Client: The target is the sulfur carrier protein ThiS from Vibrionaceae: MSTIALMVNDKAMDVPPGISLHALLEQLAMPLQATAVAVNEEIVSRPSWETTVLSDGDRIALFQAIAGG

The starting nanobody is: QVQLQESGGGLVQAGGSLRLSCAASGTISGIAIMGWYRQAPGKEREFVAAITSDGSTEYADSVKGRFTISRDNAKNTVYLQMNSLKPEDTAVYYCAVLLIRRPSGSSKQYWGQGTQVTVSS

A model of the two together, with the target as the first chain:
């Protein structure tokens, strides 16, 4: 089975092809109400998270209220 | 290291306006997102607004249509224009900057010390 590679805050992360942004954020256990996210330098609004499909090499910037744990 | 200097907070009557500023200085290459959070007494810190270097923006639902975020890339300064202020906007407002350094693969989010905004009825 294949994976794609993302850069999440410039750290490489392998995920299944076809993953949505919403699924990525859930996998990272992000507090969705307190998170802003950009894909390739463009902020993606919350209504679009479920319909935004990530591709190999996408760069994800997570802006959050607390440092990740 | 990145230093954030906030200004523009204060006391204002409901319906009024304030403009917050936050200037980033130091080793500022690689700023990906600048923005604002706020924290009212007894509550968790909540997202207010963010802007990327390309000008893409996002707002919390509670402030859409009333607050406008902008940035001056030459000065590495982010602004928050707050209009139609309500008592529930009373909080300490924190500037935050996400810095991502390439190709090293490191990132860090920096925080200002906060500026008080008080909206009286």
């Amino acid at each position: 089975m294949s994976t794609i590679a993302l850069m999440v805050n410039d750290k490489a992360m392998d995920v299944p092809p076809g993953i949505s942004l919403h699924a990525l954020l859930e996998q990272l256990a992000m507090p969705l109400q307190a998170t802003a996210v950009a894909v390739n330098e463009e902020i993606v609004s919350r209504p679009s998270w479920e319909t935004t499909v990530l591709s190999d090499g996408d760069r994800i910037a997570l802006f959050q209220a607390i440092a990740g744990g | 290291q990145v230093q954030l200097q906030e200004s523009g907070g204060g006391l204002v009557q409901a319906g009024g306006s304030l403009r917050l500023s936050c200037a980033a200085s130091g080793t500022i290459s690689g700023i990906a997102i600048m923005g604002w959070y706020r924290q009212a007494p007894g509550k968790e810190r909540e997202f207010v607004a963010a802007i990327t270097s390309d000008g893409s923006t996002e707002y919390a639902d509670s402030v859409k249509g009333r607050f406008t975020i902008s940035r001056d890339n030459a000065k590495n300064t982010v602004y928050l224009q707050m209009n139609s202020l309500k008592p529930e906007d009373t909080a300490v407002y924190y500037c935050a900057v996400l810095l991502i350094r390439r190709p090293s693969g490191s990132s860090k989010q920096y925080w200002g010390q906060g500026t008080q905004v008080t909206v009286s009825s």

Consultant: Every structure and binding effect here is predicted by computation rather than measured.

Client: Does the nanobody mutation E58D strengthen or weaken the complex?

Consultant: Neither, as predicted, so the starting design remains the baseline. In CDR2, the shorter acid rests against target I43 and S45, just as glutamate does.

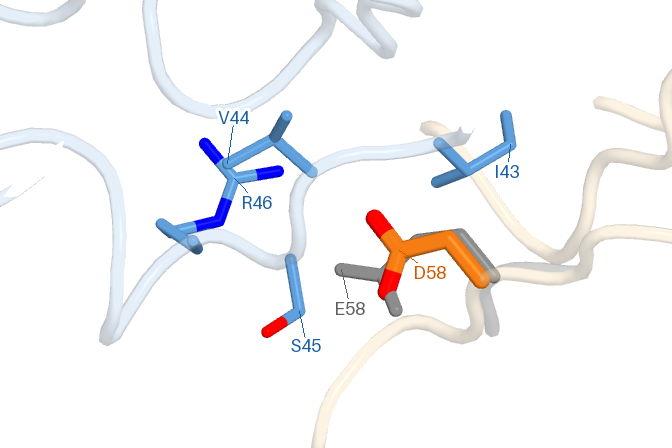
E58D beside target I43, V44, S45 and R46, with the old side chain gray, the new one orange and target residues blue. Only one of the repeated predictions is pictured each time, with dashes for its possible hydrogen bonds; the text goes by what most predictions agree on, which may be fewer bonds.

Client: Does the I51V candidate retain, exceed or fall short of the baseline's binding?

Consultant: It retains the predicted binding and is not adopted. This CDR2 isoleucine only grazes target I43, so little seems lost when valine makes no lasting contact.

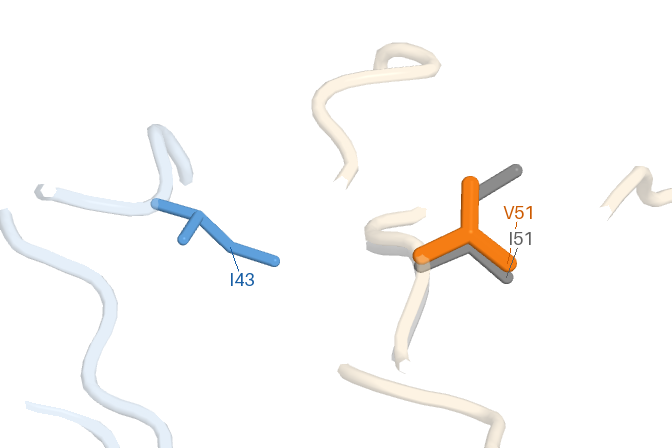
I51V near target I43.

Client: T52S would impair recognition of the target. True?

Consultant: Not true; predicted recognition improves, making this the baseline. CDR2 serine keeps the hydrogen bond to the target's E41 backbone and the packing against I43, but stops packing against E41. The hydroxyl appears to be the useful part, and threonine's methyl dispensable.

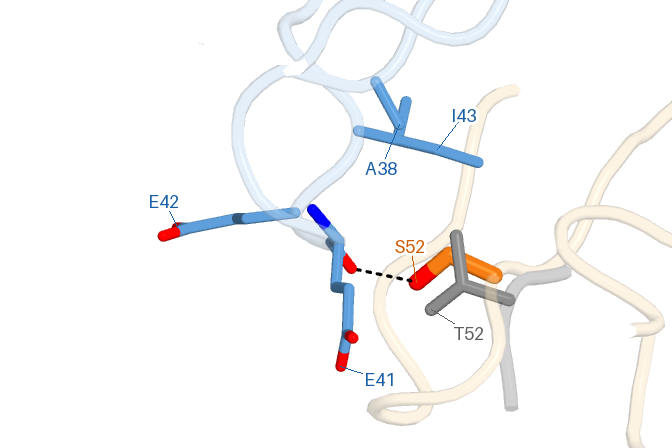
T52S with target A38, E41, E42 and I43.

Client: Does V97T strengthen or weaken the complex?

Consultant: Neither, in the model, so valine stays. These similarly shaped side chains both merely brush target F63 from CDR3.

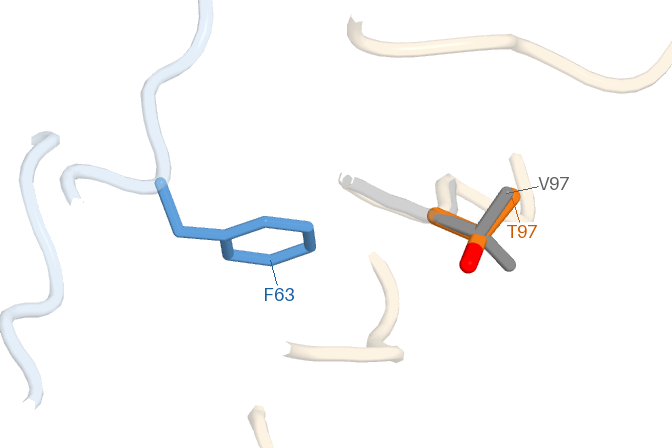
V97T near target F63.

Client: Does L98M match, exceed or fall short of the baseline?

Consultant: Its predicted binding falls far short. CDR3 leucine lies against target A61 and F63, whereas methionine leaves the nanobody without a reliable placement. A branched, less flexible side chain may suit this hydrophobic patch better.

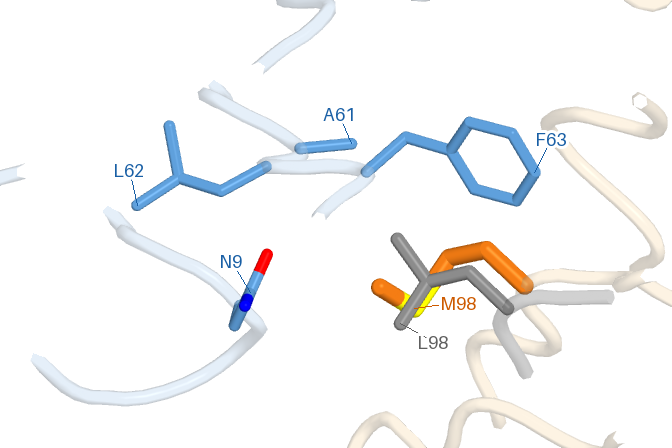
L98M with target N9, A61, L62 and F63.

Client: G35R together with S104V would impair recognition. True?

Consultant: True, and severely, by prediction. In the baseline, CDR1 G35 grazes target F63 and CDR3 S104 grazes target D10. The candidate has no dependable docked arrangement, and this pair alone cannot tell us which mutation is responsible.

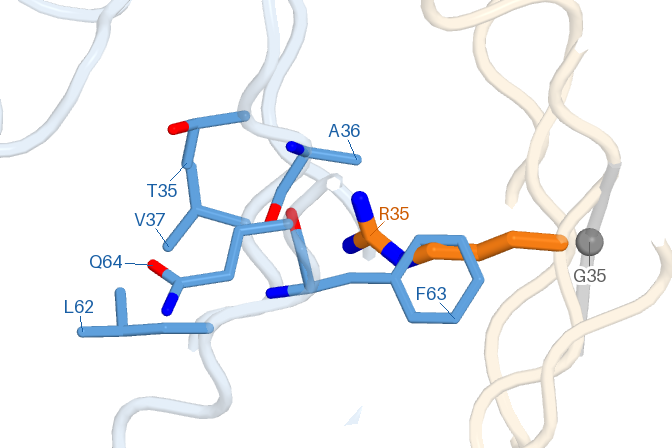
G35R, overlaid on the earlier pose, with target T35, A36, F63 and Q64.

Client: Does S104N strengthen or weaken the complex?

Consultant: It is predicted to do neither, and serine stays. Asparagine likewise hardly reaches target D10, suggesting a peripheral position.

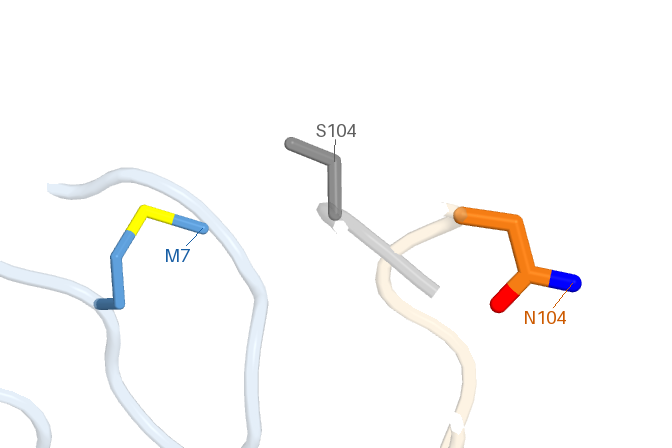
S104N near target M7.

Client: Does P103S retain, exceed or fall short of the baseline's binding?

Consultant: It retains the computed binding, leaving the baseline unchanged. Neither proline nor serine holds a contact with the target from this part of CDR3.

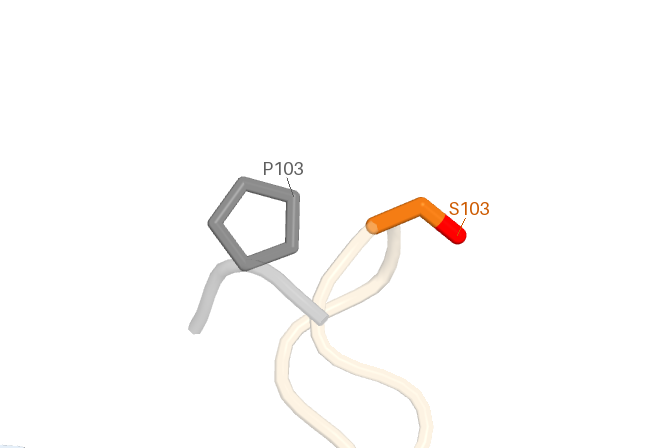
P103S, with no target residue close enough to draw.

Client: Combining E58D and S107T would impair recognition. True?

Consultant: Not true; modelled recognition improves, and both enter the baseline. By now, nanobody E58 packs against target S45 and forms a salt bridge and a backbone hydrogen bond with target R46. Aspartate keeps these and adds packing against R46. In CDR3, threonine meets target N9 as serine does.

Nanobody S52 loses its hydrogen bond, while I33 and L98 lose contact with target A61. E58D alone makes no clear difference in the starting design, and S107T has no separate candidate, so neither can take sole credit.

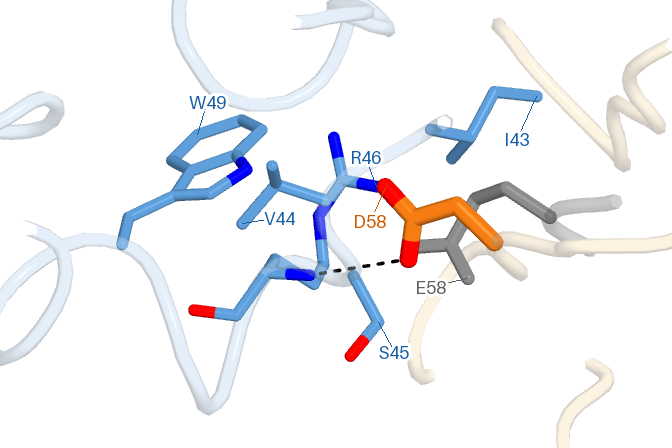
E58D with target I43, V44, S45, R46 and W49.

Client: Does I51F strengthen or weaken the complex?

Consultant: It weakens the predicted complex greatly. Phenylalanine grazes target I43 just as isoleucine does, so the contacts do not explain this. Since the smaller valine is tolerated, the ring may crowd the nanobody's own structure.

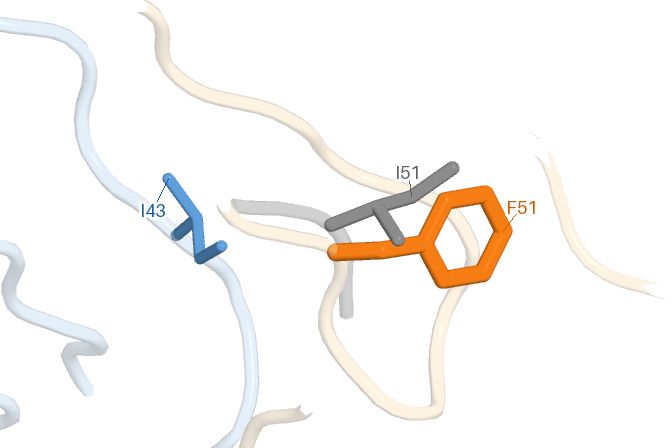
I51F near target I43.

Client: Does A50Y match, exceed or fall short of the baseline?

Consultant: It falls far short in computed binding. CDR2 alanine sits against target F63. Tyrosine reaches target A36 too, but the nanobody shifts: its F47 leaves target A36 and R46, and its Y37 loses a hydrogen bond to the target's A34 backbone. The large ring probably displaces its neighbors from their partners.

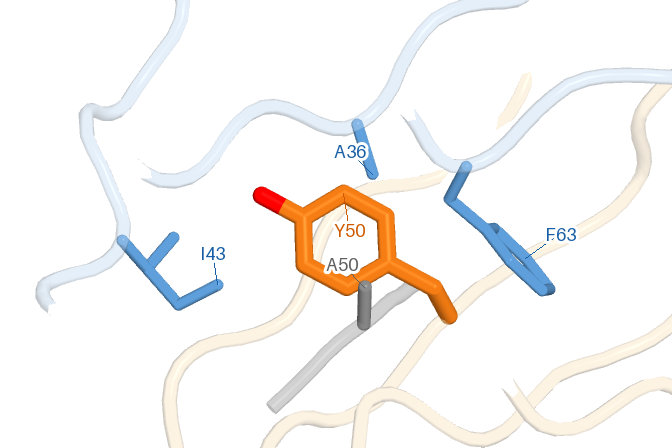
A50Y with target A36, I43 and F63.

Client: G35R alone would impair recognition. True?

Consultant: True; predicted recognition suffers greatly, even without S104V. Glycine's glancing contact with target F63 gives way to a complex that cannot be modelled with confidence. There is probably no room for a long, charged side chain here.

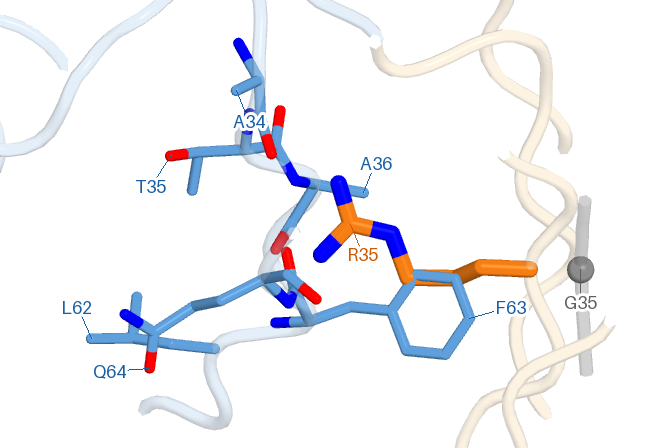
G35R, overlaid on the earlier pose, with target A34, T35, A36 and F63.

Client: Does I33L strengthen or weaken the complex?

Consultant: It weakens it, according to the prediction. Both isomers contact target I43 and F63 from CDR1, but with leucine, nanobody F47 loses target F63 and nanobody W111 loses target A67. The different branching may alter how the surfaces meet.

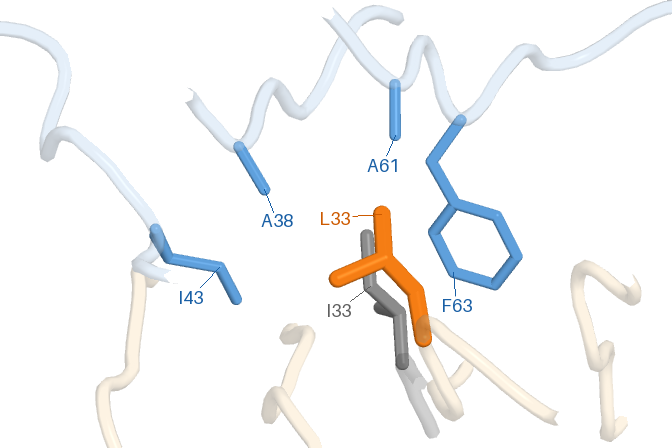
I33L with target A38, I43, A61 and F63.

Client: Does I33S retain, exceed or fall short of the baseline's binding?

Consultant: It is expected to fall far short, so isoleucine stays. Serine still touches target F63 but no longer I43. Nanobody Y37 also loses its packing against target F63 and its hydrogen bonds to the Q64 and A65 backbone. Taken with leucine, this suggests that both hydrophobic bulk and shape matter.

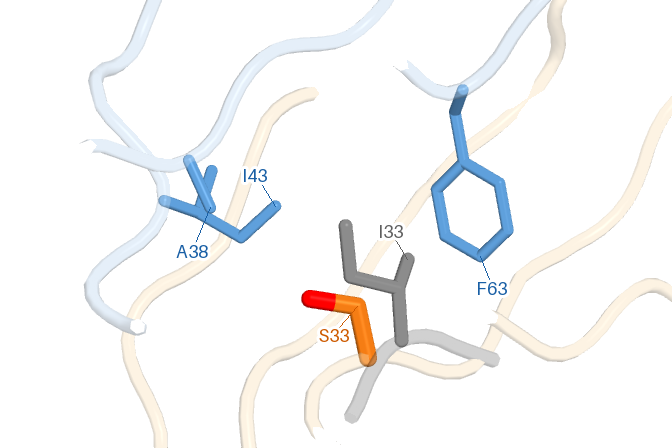
I33S with target A38, I43 and F63.

Client: A32L would impair recognition. True?

Consultant: Not true; computed recognition improves, and this becomes the baseline. Neither CDR1 side chain has a stable target contact, so the effect is probably indirect. Nanobody I31 now meets target E41, S52 recovers its hydrogen bond to that residue's backbone, and L98 returns to target A61.

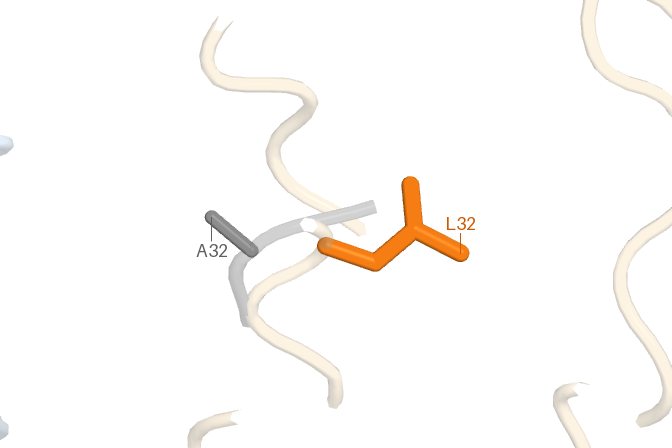
A32L, with no target residue close enough to draw.

Client: Does I100W strengthen or weaken the complex?

Consultant: Neither, by prediction, and it is not carried forward. This CDR3 position trades isoleucine's contact with target A61 for tryptophan's with target E41 and R59, apparently an even exchange.

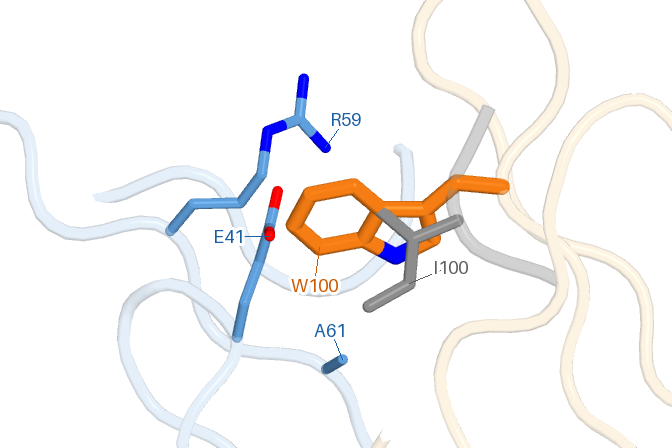
I100W with target E41, R59 and A61.

Client: Does I28T match, exceed or fall short of the baseline?

Consultant: It exceeds the baseline's predicted binding and is kept. Neither residue at this CDR1 position steadily touches the target. Nanobody L32 takes over from I31 against target E41, while F47 and L98 lose target F63 and A61, respectively. These contacts do not clearly explain the gain.

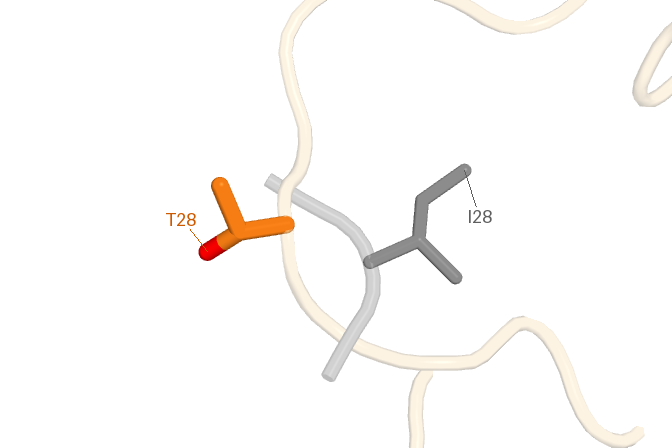
I28T, with no target residue close enough to draw.

Client: Which candidate is best overall?

Consultant: The one carrying I28T, A32L, T52S, E58D and S107T. It is predicted to bind far better than the start, with a confidently modelled interface: QVQLQESGGGLVQAGGSLRLSCAASGTTSGILIMGWYRQAPGKEREFVAAISSDGSTDYADSVKGRFTISRDNAKNTVYLQMNSLKPEDTAVYYCAVLLIRRPSGSTKQYWGQGTQVTVSS

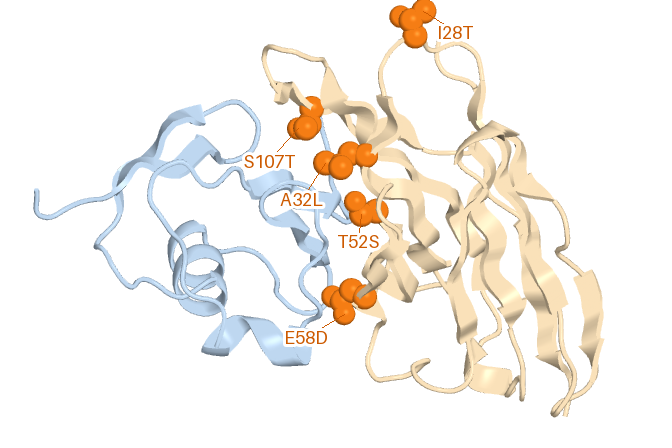
The whole final complex, with the target pale blue, the nanobody pale orange and side chains that differ from the start as orange spheres.

Client: What does this target want from a binder?

Consultant: The predictions favor a close, largely hydrophobic fit around target F63, supplied by nanobody I33, Y37, A50, A96, L98 and Q109. Framework Y37 also hydrogen bonds to the target backbone at A34, F63, Q64 and A65. Other framework aromatics extend the surface, with F47 covering target A34, A36 and R46, and W111 covering target A65.

Around that patch, they favor small polar side chains and complementary charges. Nanobody S52 and S56 hydrogen bond to the target backbone at E41 and I43, and T107 to target N9. Nanobody D58 forms a salt bridge with target R46, as R102 does with target E41. In CDR1, threonine at 28 and leucine at 32 are preferred, perhaps for how they set the loop.

They argue against bulk at nanobody positions 35 and 50, an aromatic ring at 51, and replacing I33 or L98, where even similar hydrophobic side chains fare worse. The single mutations at 97, 100, 103 and 104 make little predicted difference.